Shaping a Nanobody Against an Acyl-CoA Thioesterase

The starting design was a nanobody that sat across strands and neighbouring helices of its target, an acyl-CoA thioesterase from the Terrabacteria group.

Target sequence: MEMEKRKVSDSIVETVHMVRPQHLNASDRLFGGALMQWIDEVAGMVAKRHTRRNVITASVDSLSFLRGAYVKDTVVIIGKVTYVGNTSMEVKVDTYVEALSGERTPINHAYFTMVALDKNDRPVRVPRLELETEEEKEEWDKGEKRRELRMMRKEEGL

Starting nanobody: QVQLVESGGGLVQPGGSLRLSCAASGIIFRVAHMGWYRQAPGKQRELVARSNPFGNIDYADSVKGRFTISRDNDKSTVYLQMNSLKPEDTAVYYCNIMRFNLRTEEISHSWGQGTQVTVSS

Predicted complex (target, then binder):
Amino acid sequence: MEMEKRKVSDSIVETVHMVRPQHLNASDRLFGGALMQWIDEVAGMVAKRHTRRNVITASVDSLSFLRGAYVKDTVVIIGKVTYVGNTSMEVKVDTYVEALSGERTPINHAYFTMVALDKNDRPVRVPRLELETEEEKEEWDKGEKRRELRMMRKEEGL
Amino acid sequence: QVQLVESGGGLVQPGGSLRLSCAASGIIFRVAHMGWYRQAPGKQRELVARSNPFGNIDYADSVKGRFTISRDNDKSTVYLQMNSLKPEDTAVYYCNIMRFNLRTEEISHSWGQGTQVTVSS
């Protein structure tokens, strides 16, 4: 049986948002809910590109924000697949504030577990991940460890 | 144990509006994938709307622009605002939680009892 493979680069998503007044909380910072929605959208787009299937977010690791973002800030969100299981994939989503110089300062790093679904909302096998660079191979090894830890911690699924 | 209790169904004329509510208990509501499905007589149950915990929403094509799903985490309640109702919207509407088990890789659903919506002149 021939297994379908996709490159990491085939599904990378980069989005750019300008922080506007409607995105702010009462303290004039980017509202965490708005940012979380943008990050989840990126994770979903990556998973859809990798699988060509409907997807759901099964879990998210490490959603702590390193720093805030403010009105008129440019927020850059980049997602890529780092590991695949049977019906699931891990998507790393990195979030930055980009200065006028082009310098990017990280504000969040998150790992999403995304699951591919068929037309009946049942999990389906996802394509294997073709690793091209040493960085991708390293992320795969770390992703395997993250998945093992995630499974050891879970007593109830989301 | 998960419990879902729907309310807000009823009889309405075409073009009218209804708001369905679903109170959830026995779960961590803030992180739940909440949805509404419907089933007309003689038809299969179909997705109407699903809200993920991050605010991203999926609607059936047949209800886009007319129905709005929303959630209130403080009340552990999900809502379906149904506007511009048509006779084709007549069905029993079910509140739903969809969960994925990371270890078994299985999806499970929890269902409410359903609430009848009837659209007729």

Residues are numbered sequentially along each chain, without an antibody scheme. In the binder's CDR2, Phe54 nestled among target Met36, Asp40, Thr57, Val60 and Phe112, while Asn52 and Asn56 hydrogen-bonded to target Asp40. Binder Tyr37 and Arg50 held target Asp121, and CDR3 stretched from the target's strands to its C-terminal helix. All structures and binding effects here were computed estimates that only experiments could confirm. Each step began from the best design so far, called the reference.

The first step, I107A, performed about as well as the starting design in silico. In CDR3, Ile107 had rested against target Leu117 and Pro123. Alanine reached only Pro123, but binder Met98 picked up Leu117, perhaps compensating. Isoleucine was retained.

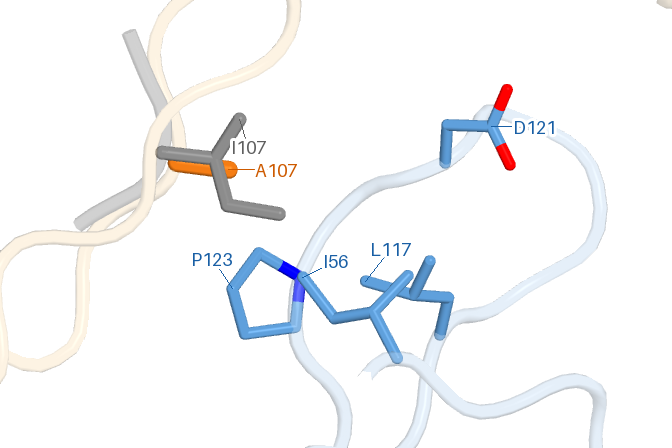
I107A near target Leu117 and Pro123, with the old side chain gray, the new one orange and target residues blue. The close-ups each come from a single predicted structure, whose polar contacts are dashed; the text goes by what most predictions agree on, which may be fewer bonds.

N56H with I107H underperformed badly in silico. Binder Asn56 had hydrogen-bonded to target Gln37 and Asp40, an arrangement that a bulkier ring might not reproduce. The variant could not be placed reliably on the target, however, so its contacts offered no explanation, and both mutations were dropped.

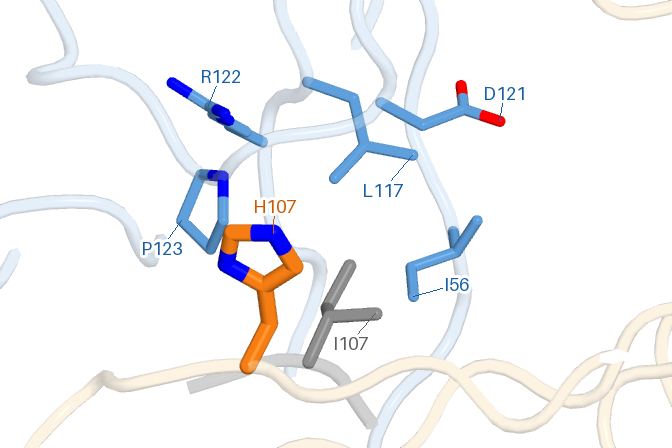
I107H beside target Leu117, Arg122 and Pro123.

F100Y was predicted to stabilize the complex and gave a new reference. This CDR3 ring stayed against target Ala58 and Val115 but left Pro123. Nearby, binder Leu102 traded target Arg150 for Ser59, binder Arg103 gained a hydrogen bond to the backbone of target Arg153, and binder Glu105 lost one to target Thr87. The added hydroxyl had no evident partner, so the benefit may have come from the loop settling differently.

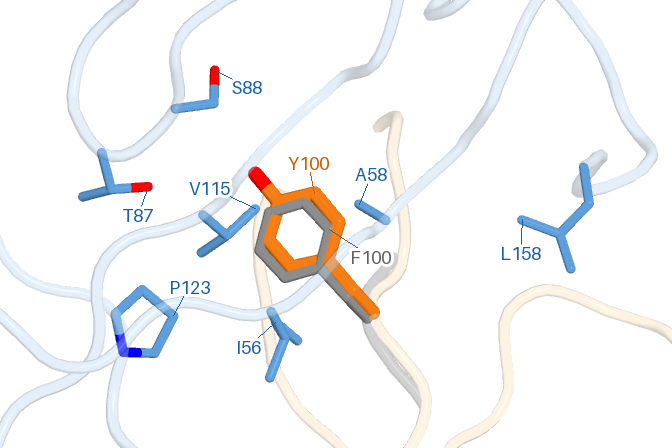
F100Y among target Ala58, Val115 and Pro123.

The next step paired R30K with I107H and underperformed the reference in silico. Neither residue at CDR1 position 30 engaged the target steadily, while His107 exchanged target Leu117 for Arg122 and kept Pro123. A polar ring may have suited this hydrophobic spot poorly, although the mutations were not separated. Neither was kept. The milder loss hinted that N56H had added to the earlier damage.

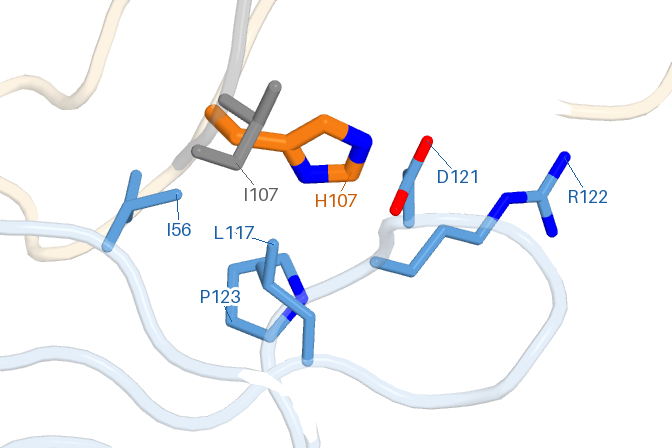
I107H with target Leu117, Arg122 and Pro123.

Together, D58L and M98L outperformed the reference in silico, and both were carried forward. In CDR2, Asp58 had lacked a steady partner, whereas leucine grazed target Asn54. In CDR3, Met98 had lain against target Ile56 and Asp121, and leucine made light contact with these and Leu117. Binder His33 and Leu102 also gained contacts with target Leu158 and Gly157, respectively. Removing a negative charge or fitting the target's tail more closely could have helped, but the credit belonged to the pair.

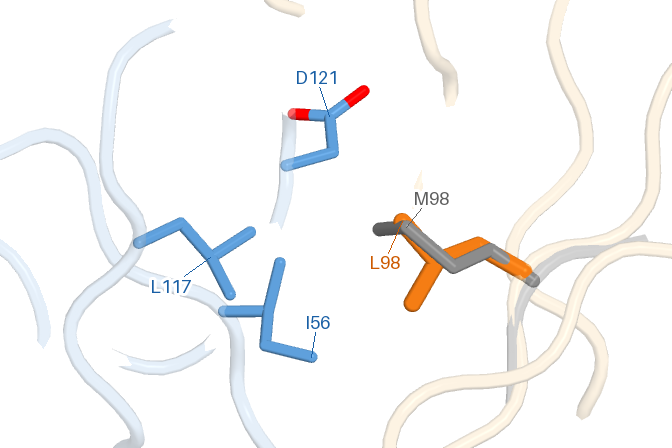
M98L next to target Ile56, Leu117 and Asp121.

Combining N56Y with L102F was predicted to destabilize the complex severely. Tyr56 gave up asparagine's hydrogen bond to the backbone of target Gln37, bonded to Asp40 through its own backbone and reached Lys48. Phe102 spread over target Ala58, Ser59, Thr113 and Lys154 but left Gly157, and binder Val31 and His33 lost target Leu158. The larger rings seemed to make new contacts at the expense of more useful ones, and the reference stood.

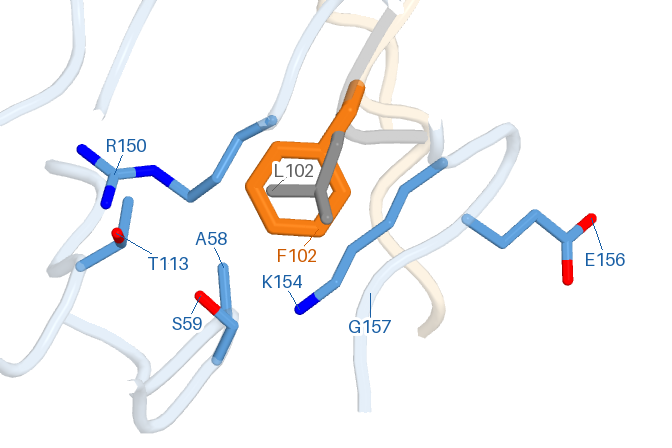
L102F among target Ala58, Ser59, Thr113, Lys154 and Gly157.

R99F and H109N, both in CDR3, underperformed in silico and were discarded. Arg99 had brushed target Leu158 and His109 had brushed target Asp121, but neither replacement found a lasting partner. Binder Val31, His33 and Leu102 also lost their hold on the target's tail, suggesting that peripheral residues could influence how their neighbours packed.

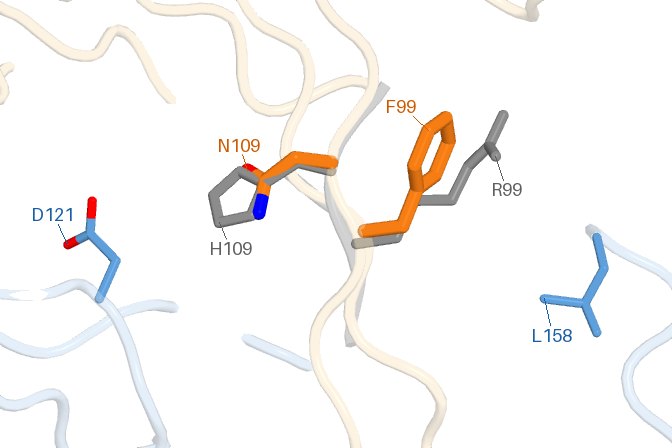
R99F and H109N with target Asp121 and Leu158.

With I107V, predicted stability was essentially unchanged, and so the reference remained. Like alanine, valine kept target Pro123 and lost Leu117, while binder Leu102 slipped off target Gly157. Position 107 apparently did not need isoleucine's full reach.

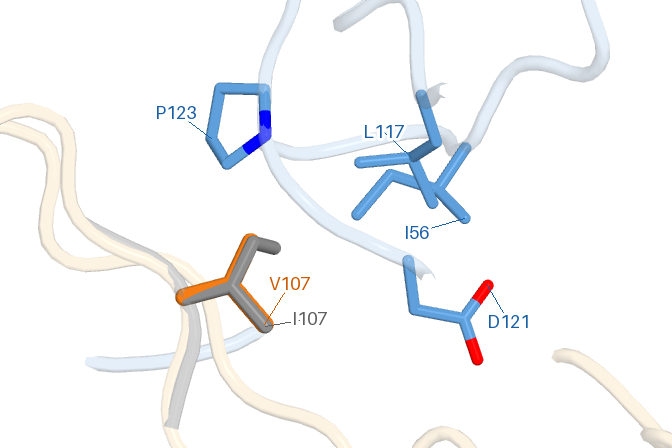
I107V alongside target Leu117 and Pro123.

R99L plus I107Y underperformed by a wide margin in silico and was set aside. No dependable binding arrangement emerged. Tyrosine might have crowded target Leu117 and Pro123, where smaller side chains had fitted, but the loss of binder Arg99 could also have mattered.

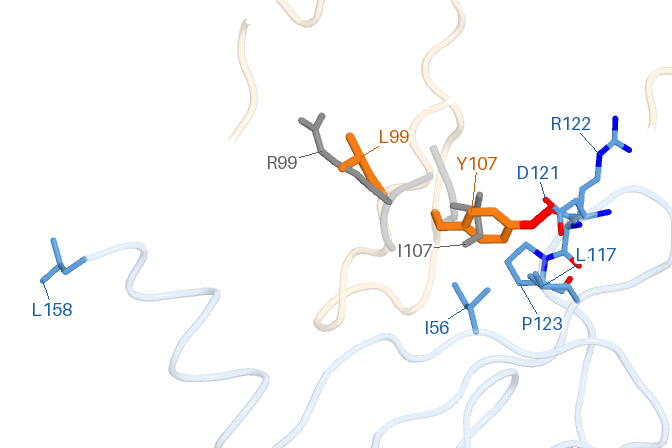
I107Y and R99L with target Leu117, Pro123 and Leu158.

For G55T with N101K, the prediction was a destabilized complex. In CDR2, Gly55 had lightly touched target Gln37, whereas threonine met target Asn54 as the nanobody shifted. Lys101 in CDR3 skimmed target Glu155, where asparagine had made no steady contact. Binder Asn52 lost its hydrogen bond to target Asp40, and binder Phe54 left target Thr57. Glycine's small size or backbone freedom may have helped seat CDR2. Neither mutation was adopted.

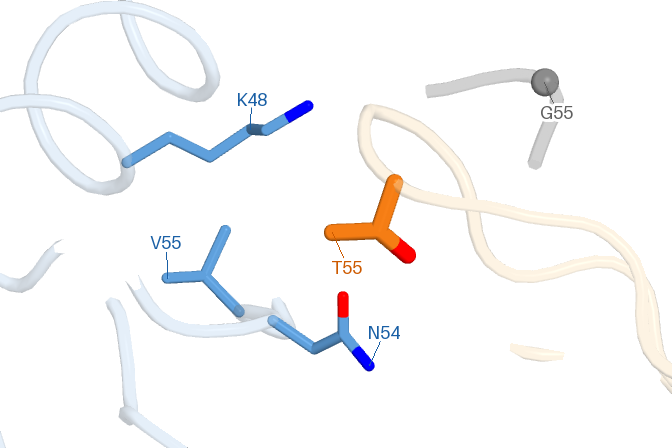
G55T near target Lys48, Asn54 and Val55, with the old binder laid onto the new pose.

F29I and V31K, both in CDR1, were jointly predicted to stabilize the complex and entered the reference. Position 29 had no steady target contact before or after, and Lys31 touched target Leu158 more lightly than valine had. Elsewhere, binder Pro53 settled against target Leu158 and binder His109 against target Asp121. The mutated residues' own contacts did not explain the gain, which may have been indirect.

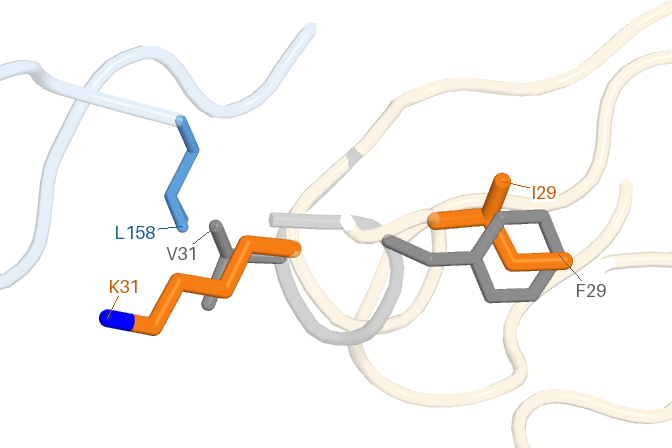
V31K and F29I with target Leu158.

F54G was predicted to destabilize the complex greatly. The ring had filled the space among target Met36, Asp40, Thr57, Val60 and Leu158, while glycine only grazed Gln37 and Asp40. Binder Gly55 and Asn56 also lost hydrogen bonds to target Gln37. This isolated mutation suggested that the ring both buried hydrophobic surface and positioned its loop, and phenylalanine stayed.

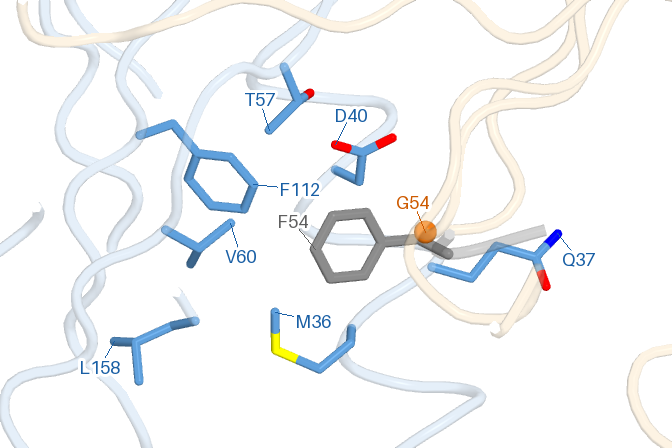
F54G among target Met36, Asp40, Thr57, Val60 and Leu158.

R103E roughly matched the reference in silico and was not taken forward. Arginine's hydrogen bonds to the backbone of target Met151 and Arg153 gave way to glutamate lying against target Lys154. Either those bonds contributed little, or an acid beside lysine made up for them.

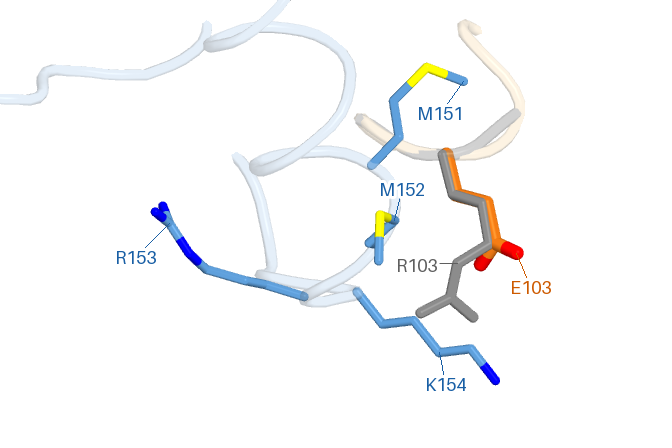
R103E near target Met151, Arg153 and Lys154.

On its own, Y100L underperformed in silico. Leucine still touched target Ala58 and Val115 and even added a backbone hydrogen bond to Gly157, although binder His109 lost target Asp121. The contacts did not clearly account for the result, but a flat ring may have covered the strand surface better. Tyrosine was kept.

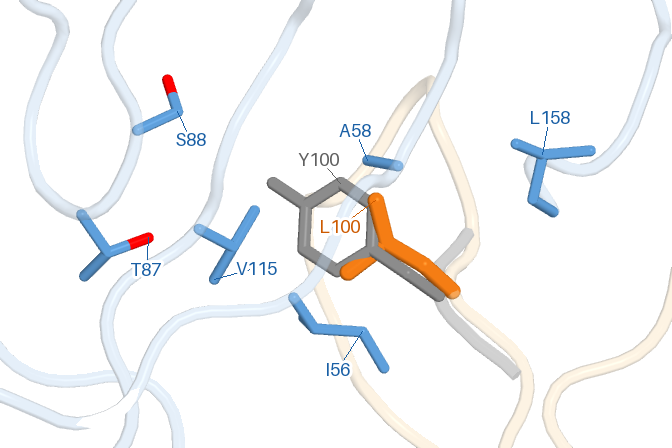
Y100L beside target Ala58, Val115 and Leu158.

R50H with F54T brought a large predicted destabilization, and both were rejected. His50 lost arginine's salt bridge to target Asp121, and binder Tyr37 lost its hydrogen bond to the same residue. Thr54 retained target Met36 and hydrogen-bonded to Asp40, but no longer reached Thr57, Val60 or Leu158. Both losses plausibly mattered, in unknown proportions.

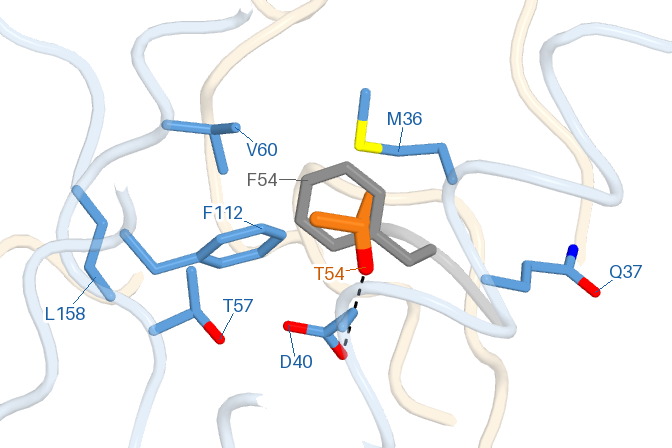
F54T among target Met36, Asp40, Thr57, Val60 and Leu158.

The best design overall carried F29I, V31K, D58L, M98L and F100Y. It far outperformed the starting nanobody in silico, with a confidently predicted interface.

Final nanobody: QVQLVESGGGLVQPGGSLRLSCAASGIIIRKAHMGWYRQAPGKQRELVARSNPFGNILYADSVKGRFTISRDNDKSTVYLQMNSLKPEDTAVYYCNILRYNLRTEEISHSWGQGTQVTVSS

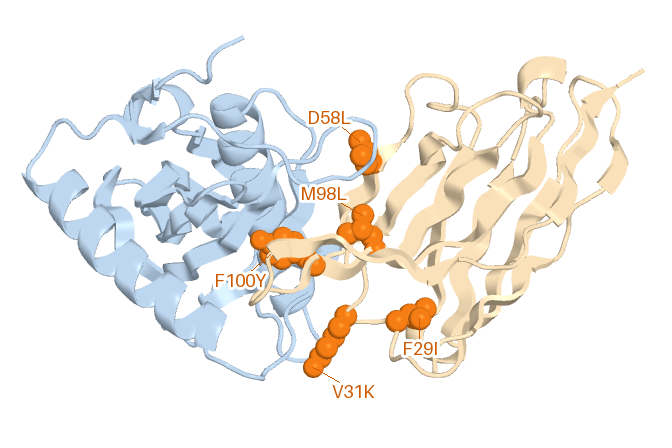
The whole final complex, with the target pale blue, the binder pale orange and side chains that differ from the start as orange spheres.

For this target, the predictions favored a large hydrophobic ring at binder position 54, facing target Met36 and Val60. Around it they favored keeping the compact Asn52, Gly55 and Asn56, which supplied hydrogen bonds to target Gln37 and Asp40. The preferred designs met target Asp121 with binder Arg50 and Tyr37, and covered target Ala58 and Val115 with Tyr100 in preference to phenylalanine or leucine. Binder Leu58 with Leu98, and Ile29 with Lys31, were supported only as pairs, each accompanied by new packing on target Leu158.

The predictions tolerated alanine, valine or isoleucine at binder position 107, and arginine or glutamate at 103. They argued most clearly against shrinking Phe54. Less certainly, because the mutations came in pairs, they disfavored rings at 56, 102 or 107 and the replacement of binder Arg50, Gly55 or Arg99.